Student: How does the starting antibody Fv sit on this NUDIX domain-containing protein from Verrucomicrobiota?

Target: MKRLTEYHGWVRRRGNVLLEQSHQRWRGLWILPRLLSRPLGSEPLHASEFPFTHHRITLEVFGVGEAPVAEESQRWFALDELAATPVPSPHRRALTALLGN

Starting design: VH: EVQLQESGPGLVKPSETLSLTCTVSGFSLSSSHISWVRQPPGKGLEWLGVMLDNGLALYNSVFKSRLTISKDNSKNQVSLKLSSVTAADTAVYYCARFHARSIEGGYWGQGTLVTVSS VL: DIVLTQSPDSLAVSLGERATINCRASESLTAYGRTLLHWFQQKPGQPPKLLIYRASNRASGIPDRFSGSGSRTDFTLTISSLQAEDVAVYYCHQLGNAIWTFGGGTKVEIK

Computed backbone of the complex, before any changes:
């Protein structure tokens, strides 16, 4: 079983959360924005593990500065629409932890 | 005025594919989710799957191996295909629109009866 | 998968009396200050009609004798004074993660 770590951003604006459509695993579902590499000198706001195929994946989520414009695959979500938004379980757990339920 | 209307053959032979179309008006498919729900005679409501506004379909795991949902935004249509049908697939089939935020949610088509019989 | 369990399966109530229907979810339906539990009424030969959305909000045009309550996993639909036109099957419904689940239904009849 291989181990991987994936880095994602926690980006907030005016009470909204930034999510992006996955192009890989869970294609088309909404996930926290991917980061290309682990932010230097930062501790994750949330971390968890989940299995996927032959991998054990560590999900680390970091606070990120305000993004001025969402990219094409990204969208701002109001809190009142998040519960009905299709989000895969590891990312749902992260959202719930970071929003304090 | 929001409207949904199911259409398709009322009779389908066993082992064949059930094919239905939901035609919508009064809203855009590019900003709405459309679910398919069925109800066997005398029984409860059974969710089959959903076509999301972004074009992704999600399916009830019970039906996932036999079910395809697709849409055509230009025709305002969402289609349902259920393969390898049996008598157990006899039901009234509904399409429905509901959005968690919208008080305009909860719009359903009239439903269409599909009978699976030799 | 979320399971919704309704009780009772059927209920007979005298005109003008209270009818109470329960729905229990296998996991919490409350998140981010919002509960995605709805109630539908269905009469024979008709599609379901939305009665209550987000546990406790009456849909447009629904009489105030219908009320919903509850949170997390335990929910109640109450008809405070049953009318003849309320004879129907009632379903609870949830749509978390855009996945729909229905309860098994509760048939309400006049005693």
């Amino acid at each position: 079983m291989k181990r991987l770590t994936e880095y994602h951003g926690w980006v907030r604006r005016r009470g909204n959360v930034l999510l992006e459509q996955s192009h890989q695993r869970w294609r088309g579902l909404w996930i926290l924005p991917r980061l290309l590499s682990r932010p230097l000198g930062s501790e994750p706001l949330h971390a968890s593990e989940f299995p996927f195929t032959h991998h054990r994946i560590t999900l680390e989520v970091f606070g990120v500065g305000e993004a001025p414009v969402a990219e094409e695959s990204q969208r701002w979500f109001a809190l009142d629409e998040l519960a009905a938004t299709p989000v895969p379980s590891p990312h749902r757990r992260a959202l719930t932890a970071l929003l304090g339920n | 005025e929001v409207q949904l209307q199911e259409s398709g053959p009322g009779l389908v032979k066993p082992s064949e594919t059930l094919s239905l179309t939901c035609t919508v008006s009064g809203f855009s498919l590019s900003s709405s989710h459309i679910s398919w729900v069925r109800q066997p005679p005398g029984k409860g409501l059974e969710w089959l799957g959903v076509m999301l506004d972004n074009g992704l379909a999600l399916y009830n795991s019970v039906f996932k191996s036999r079910l395809t949902i697709s849409k055509d935004n230009s025709k305002n249509q969402v289609s349902l295909k259920l393969s390898s049908v049996t008598a157990a697939d006899t039901a009234v089939y509904y399409c429905a629109r509901f959005h968690a935020r919208s008080i305009e949610g909860g719009y359903w088509g009239q439903g269409t009866l599909v009978t699976v019989s030799s | 998968d979320i399971v919704l369990t309704q009780s009772p399966d059927s209920l007979a109530v005298s005109l003008g009396e209270r009818a109470t229907i329960n729905c229990r979810a296998s996991e919490s339906l409350t998140a981010y200050g919002r509960t995605l539990l709805h109630w539908f009424q269905q009469k024979p030969g008709q599609p379901p009609k939305l009665l209550i959305y987000r546990a406790s909000n009456r849909a447009s045009g629904i009489p105030d004798r219908f009320s919903g309550s509850g949170s997390r996993t335990d929910f109640t639909l109450t008809i405070s004074s049953l009318q003849a036109e309320d004879v129907a099957v009632y379903y609870c419904h949830q749509l978390g993660n855009a996945i729909w689940t229905f309860g098994g239904g509760t048939k309400v009849e006049i005693k």

Tutor: Its light loops grip the target from Asp80 to Leu99, while its heavy loops reach Gln21, Gly28, Leu29, Arg75, Glu81 and Pro86. Numbering is sequential along each chain, and residues not marked heavy or light are the target's. All structures and outcomes here are model predictions, plausible but unmeasured.

Student: Does light Y32W/N97H hurt binding?

Tutor: Yes, predicted binding suffers badly. Light Tyr32 in CDR-L1 and Asn97 in CDR-L3 both hydrogen-bond to Arg92. With these bulkier replacements no reliable pose emerges, and either could be responsible.

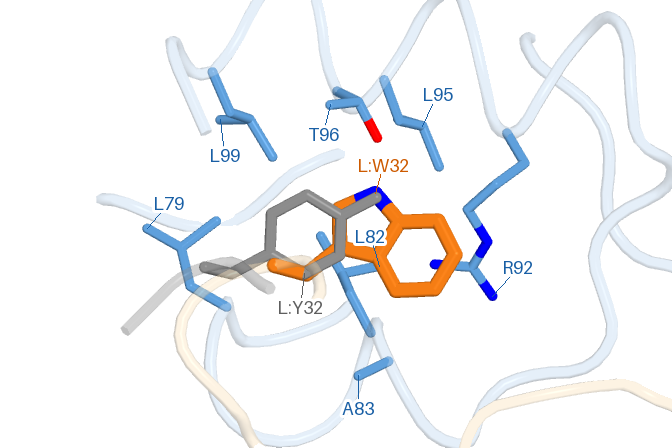
Light Y32W overlaid on the baseline pose near Leu82, Arg92 and Thr96, with the old side chain gray, the new orange and target residues blue. Only one of the repeated predictions is pictured each time, with dashes for its possible hydrogen bonds; the discussion ignores those that don't recur across predictions.

Student: Is light N97D a stronger binder?

Tutor: No, it is predicted to be far weaker, with no dependable pose. Light Asn97 hydrogen-bonds to Arg92 and the Val87 backbone. Aspartate has the same shape but lacks the amide donor, which the backbone probably needs.

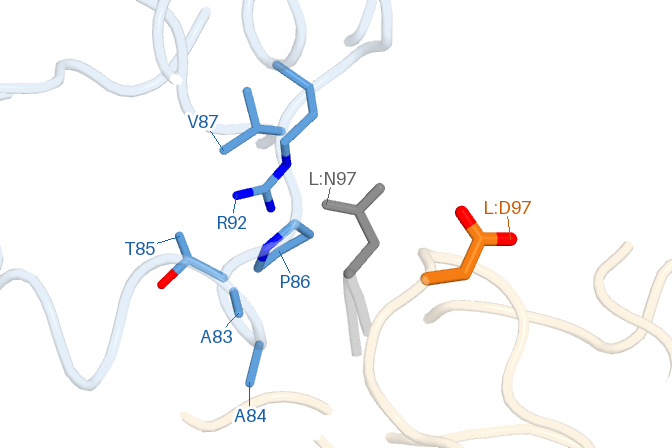
Light N97D overlaid on the baseline pose near Val87 and Arg92.

Student: Is heavy L56V with light Y32A expected to enhance or reduce affinity?

Tutor: It is expected to reduce it sharply. Heavy Leu56 in CDR-H2 covers Gly28 and Leu29, while light Tyr32 nestles against Leu82, Ala83 and Leu99. Shrinking both plausibly removes too much hydrophobic contact, and the pose becomes uncertain.

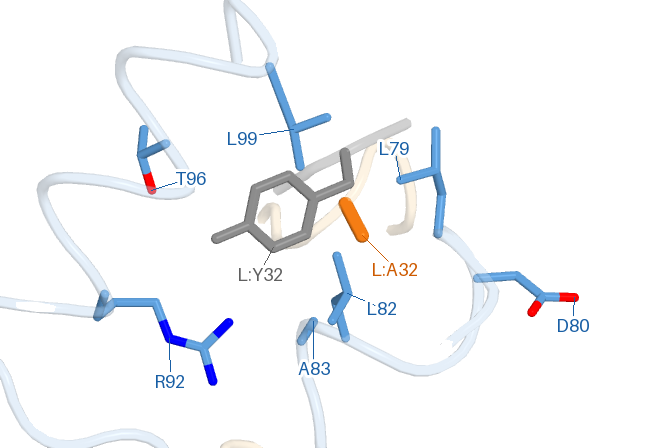
Light Y32A overlaid on the baseline pose near Leu82, Ala83 and Leu99.

Student: What is the net effect of light N97V?

Tutor: A large predicted loss, without a trustworthy pose. Valine's side chain cannot hydrogen-bond to Val87 or Arg92, which likely matters.

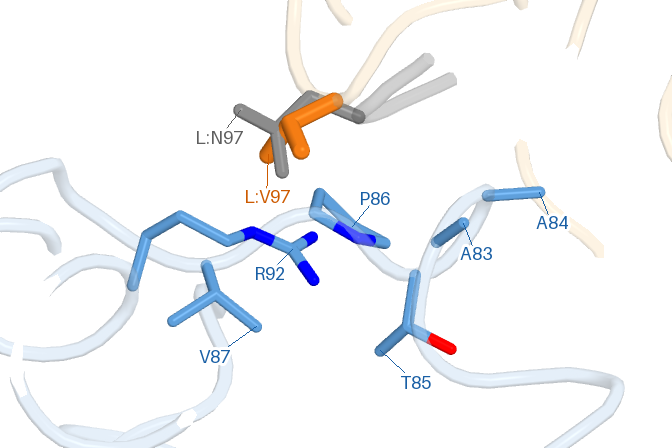
Light N97V overlaid on the baseline pose near Pro86, Val87 and Arg92.

Student: Does heavy A100P with light G96I leave binding intact?

Tutor: Yes, predicted binding improves, making this the baseline. In CDR-H3, heavy Ala100 grazes Ala84, whereas proline rests against Glu81. Light position 96 in CDR-L3 only brushes Ala83 either way. Both substitutions might stiffen their loops, but their contributions cannot be separated.

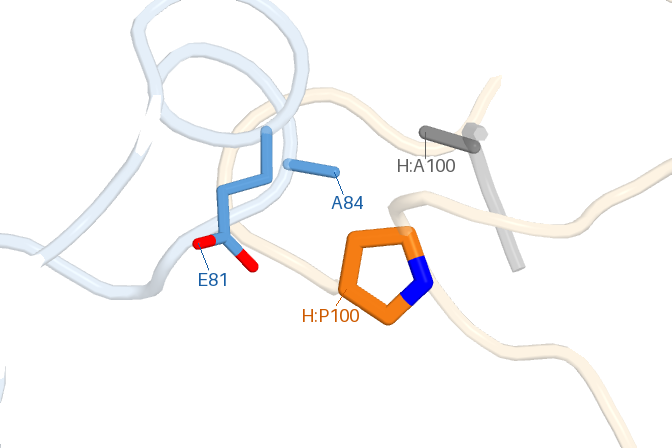
Heavy A100P near Glu81 and Ala84.

Student: Would light N97I hurt binding?

Tutor: Yes, severely in the model, with no convincing pose. Extra hydrophobic bulk apparently cannot replace the amide's hydrogen bonds.

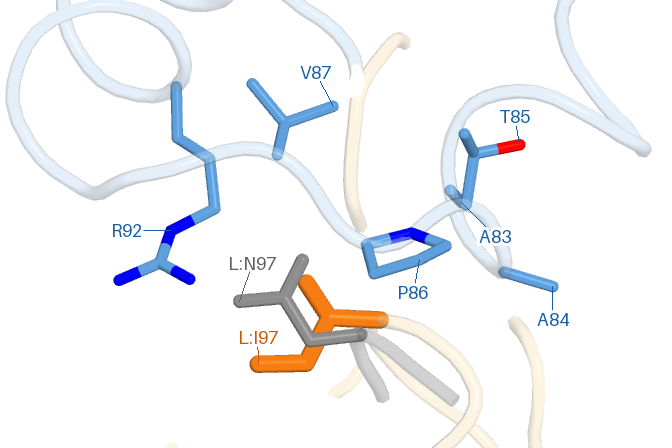
Light N97I near Ala83, Val87 and Arg92.

Student: Does heavy N54D bind more strongly?

Tutor: No, it is predicted to bind about as well, so the baseline stays. This CDR-H2 position trades a hydrogen bond to the Gly28 backbone for bonds to Gln21 and Trp30, while light Ala98 loses its Pro86 packing. The changes seem to cancel.

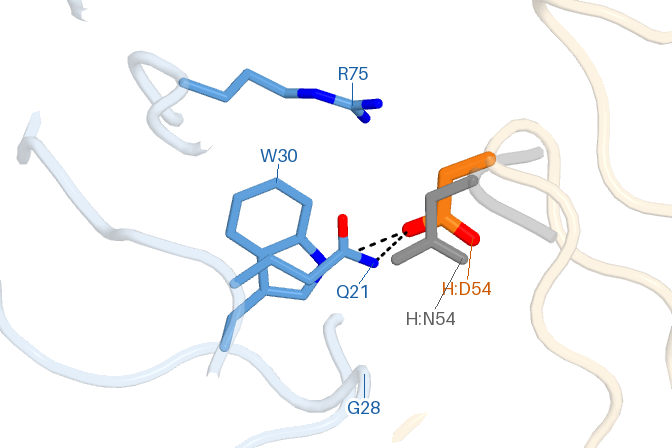
Heavy N54D near Gln21, Gly28 and Trp30.

Student: Which way should heavy L58V/R101N move affinity?

Tutor: Steeply down, the model predicts. Heavy Leu58 in CDR-H2 leans on Pro86, which valine fails to reach. In CDR-H3, heavy Arg101 only skims Ala78 and Glu81 in this baseline, and asparagine skims Asp80 and Glu81. Lost packing and lost charge may both count.

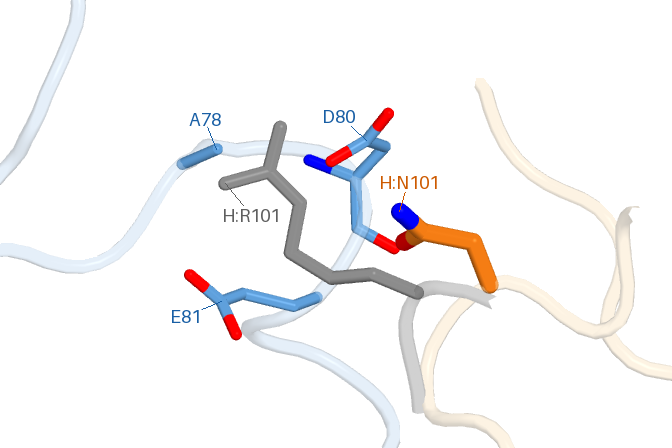
Heavy R101N near Ala78, Asp80 and Glu81.

Student: What is the net result of heavy L56V/E104I?

Tutor: A predicted loss. Heavy Val56 keeps Gly28 but loses Leu29, and light Ala98 slips off Pro86. Heavy position 104 in CDR-H3 makes no lasting target contact either way, so the shortened leucine is the likelier, though unproven, cause.

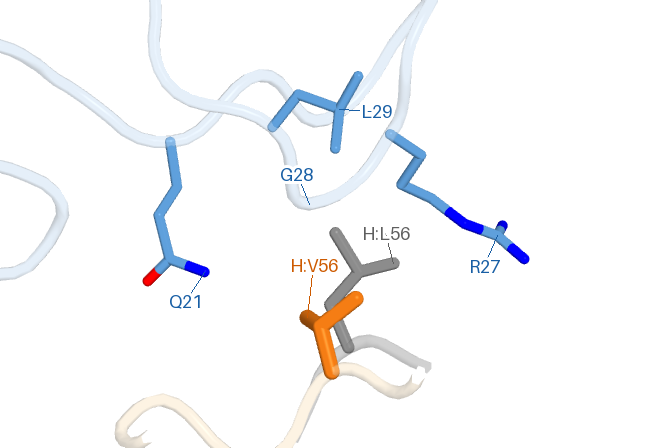
Heavy L56V near Gly28 and Leu29.

Student: Is binding intact with heavy R101Q?

Tutor: No, it is predicted to be impaired. Glutamine packs against and hydrogen-bonds to Glu81, which arginine hardly touches here, so the contacts don't explain it. Perhaps positive charge near Asp80 and Glu81 matters more.

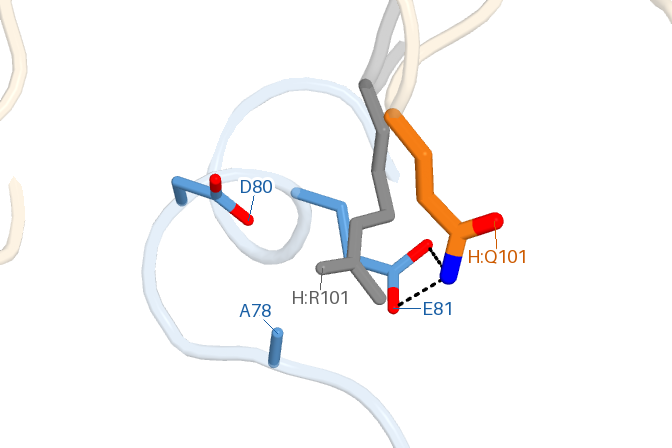
Heavy R101Q near Asp80 and Glu81.

Student: Does heavy D53S with light L95V harm binding?

Tutor: Yes, predicted binding suffers. Heavy Asp53 in CDR-H2 loses its salt bridge to Arg75, and heavy Arg101 now lies near that like charge. In CDR-L3, light Val95 only grazes Ala84, where leucine packs. Either change could contribute.

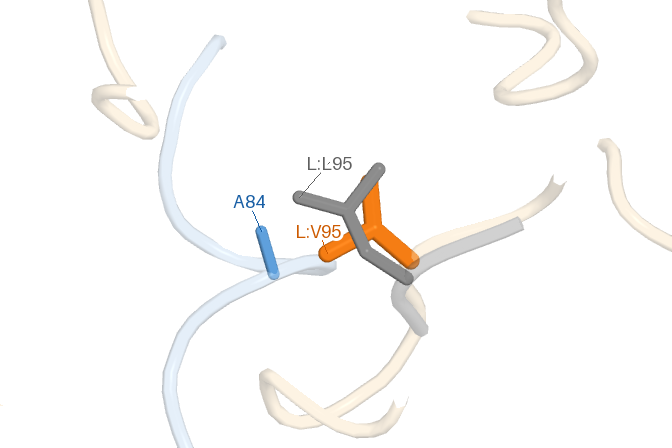
Light L95V near Ala84.

Student: Is heavy L56N/L58F a stronger binder?

Tutor: No, it is modelled as much weaker. Heavy Phe58 keeps Pro86 and adds Leu29, but heavy Asn56 loses Leu29 and scarcely meets Gly28. A polar group probably suits this patch poorly, though the phenylalanine may share the blame.

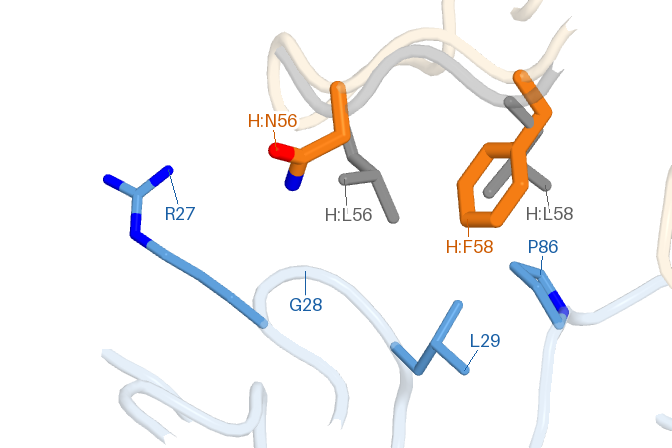
Heavy L56N/L58F near Gly28, Leu29 and Pro86.

Student: Is light R34N expected to raise or lower affinity?

Tutor: It is expected to raise it, and becomes the baseline. This CDR-L1 position gives up its salt bridge to Asp80 but still packs there. That alone doesn't explain a gain; a compact polar side chain may simply fit better.

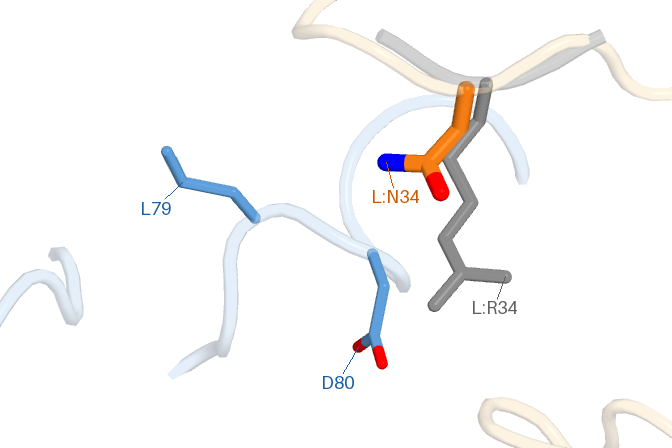
Light R34N near Leu79 and Asp80.

Student: What is the net effect of light A31L/L36M?

Tutor: A predicted gain, and it is carried forward. In CDR-L1, light Leu31 presses on Ala83, which alanine hardly reaches, while light Met36 keeps Ala83 but releases Ala84. Light Tyr32 exchanges Ala83 for the target's Leu95. Together the substitutions may cover this hydrophobic surface more snugly.

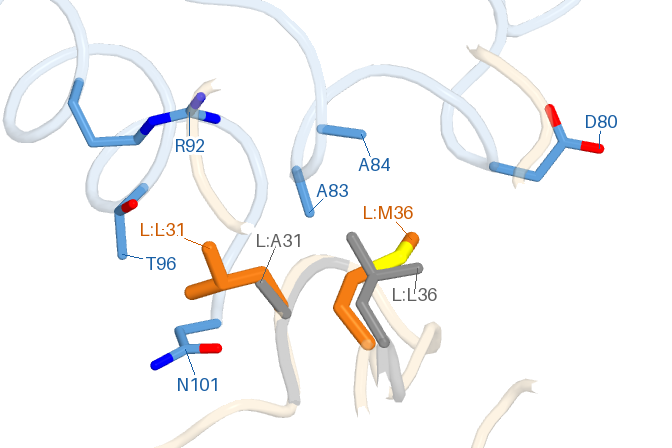
Light A31L/L36M near Ala83 and Ala84.

Student: Does heavy P100F with light I96T preserve binding?

Tutor: Yes, predicted binding is essentially unchanged, and the baseline stands. Heavy Phe100 packs against Glu81, Ala84, Thr85 and Pro86, where proline now makes only glancing contact; light position 96 stays marginal. However, the salt bridges to Arg75 and Glu81 disappear, as does the baseline's hydrogen bond from light Asn34 to the Leu79 backbone, probably offsetting the packing.

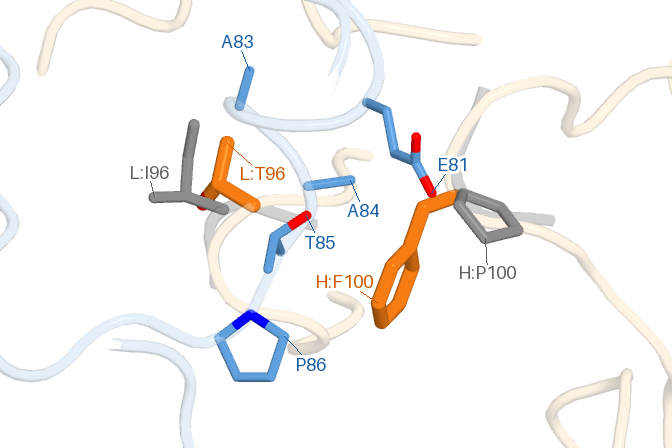
Heavy P100F and light I96T near Glu81, Ala83, Ala84 and Pro86.

Student: Would heavy R101N with light L95S hurt binding?

Tutor: Yes, predicted binding drops greatly. Heavy Arg101 now forms salt bridges with both Asp80 and Glu81, which asparagine merely brushes. Light Ser95 also gives up leucine's packing on Ala84, so both may contribute.

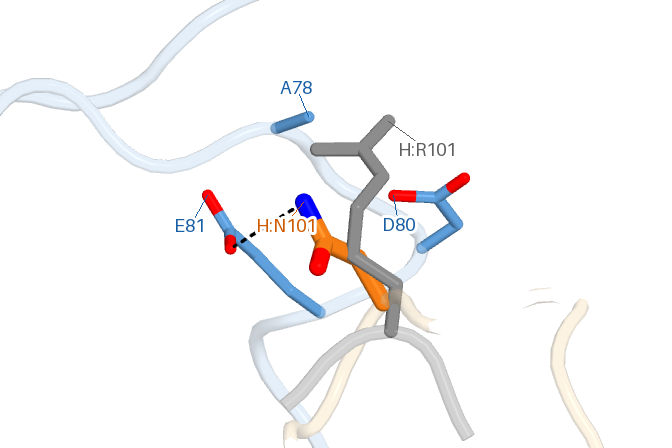
Heavy R101N near Asp80 and Glu81.

Student: Is heavy P100T with light N97G stronger?

Tutor: No, it is predicted to be weaker. Heavy Thr100 just grazes Glu81. Light Gly97 keeps the backbone hydrogen bond to Ala83 but loses Pro86, Val87 and Arg92, the likelier cost. A pose survives, perhaps because glycine forces nothing unsuitable into the site.

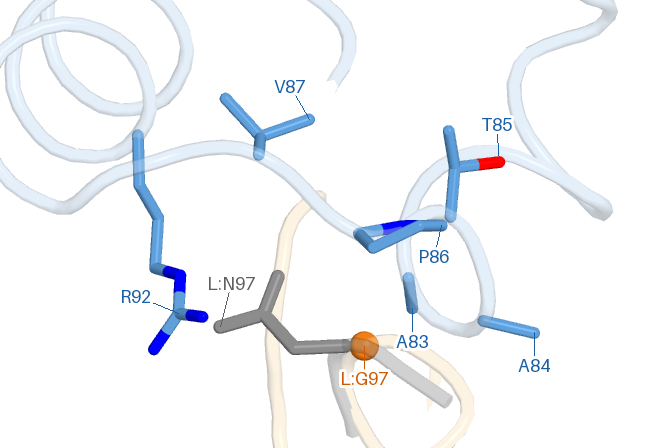
Light N97G near Ala83, Pro86, Val87 and Arg92.

Student: Should heavy R101M with light N97R enhance or reduce affinity?

Tutor: A large reduction is expected, with no credible pose. Heavy Met101 cannot form the salt bridges, and light Arg97 would bring bulk and like charge beside Arg92. Either might be responsible.

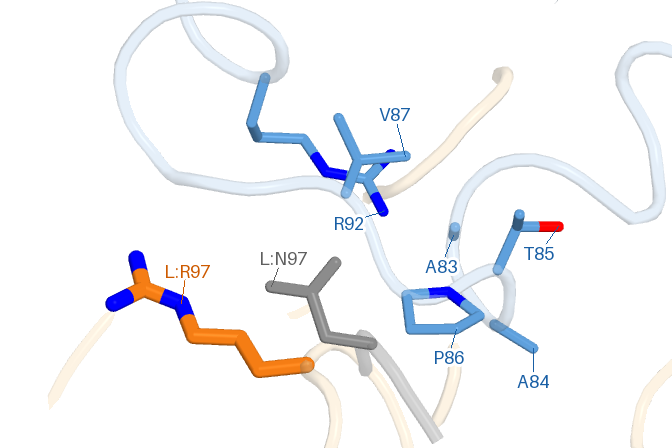
Light N97R overlaid on the baseline pose near Val87 and Arg92.

Student: Which design is best overall?

Tutor: The one with heavy A100P and light A31L/R34N/L36M/G96I. It has a confidently modelled interface and is predicted to bind far better than the start.

Final design: VH: EVQLQESGPGLVKPSETLSLTCTVSGFSLSSSHISWVRQPPGKGLEWLGVMLDNGLALYNSVFKSRLTISKDNSKNQVSLKLSSVTAADTAVYYCARFHPRSIEGGYWGQGTLVTVSS VL: DIVLTQSPDSLAVSLGERATINCRASESLTLYGNTMLHWFQQKPGQPPKLLIYRASNRASGIPDRFSGSGSRTDFTLTISSLQAEDVAVYYCHQLINAIWTFGGGTKVEIK

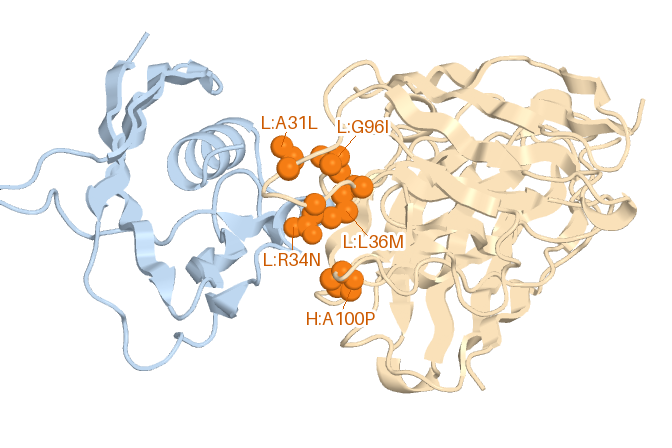
The final complex, with the target pale blue, the binder pale orange and side chains differing from the start as orange spheres.

Student: What does this target want from a binder?

Tutor: The predictions favor asparagine at light 97, bonding to Val87 and Arg92, while the backbones of light 97 and 98 pair with Ala83 and Ala84. They favor keeping light Tyr32, whose ring lies against Leu82 and Leu99 and whose hydroxyl can engage Arg92 and Thr96, although it is only ever substituted in pairs.

Hydrophobic side chains suit light 31, 36 and 95 over Ala83 and Ala84, and leucine suits heavy 56 over Gly28 and Leu29. Charge is favored selectively: heavy Asp53 facing Arg75 and heavy Arg101 facing Asp80 and Glu81, but neutral asparagine at light 34. Heavy 54 tolerates asparagine or aspartate, and the heavy 100 and light 96 pair has some latitude.

The predictions argue against replacing light Asn97, neutralizing heavy Arg101 or trimming the leucines that cover the target's nonpolar patches.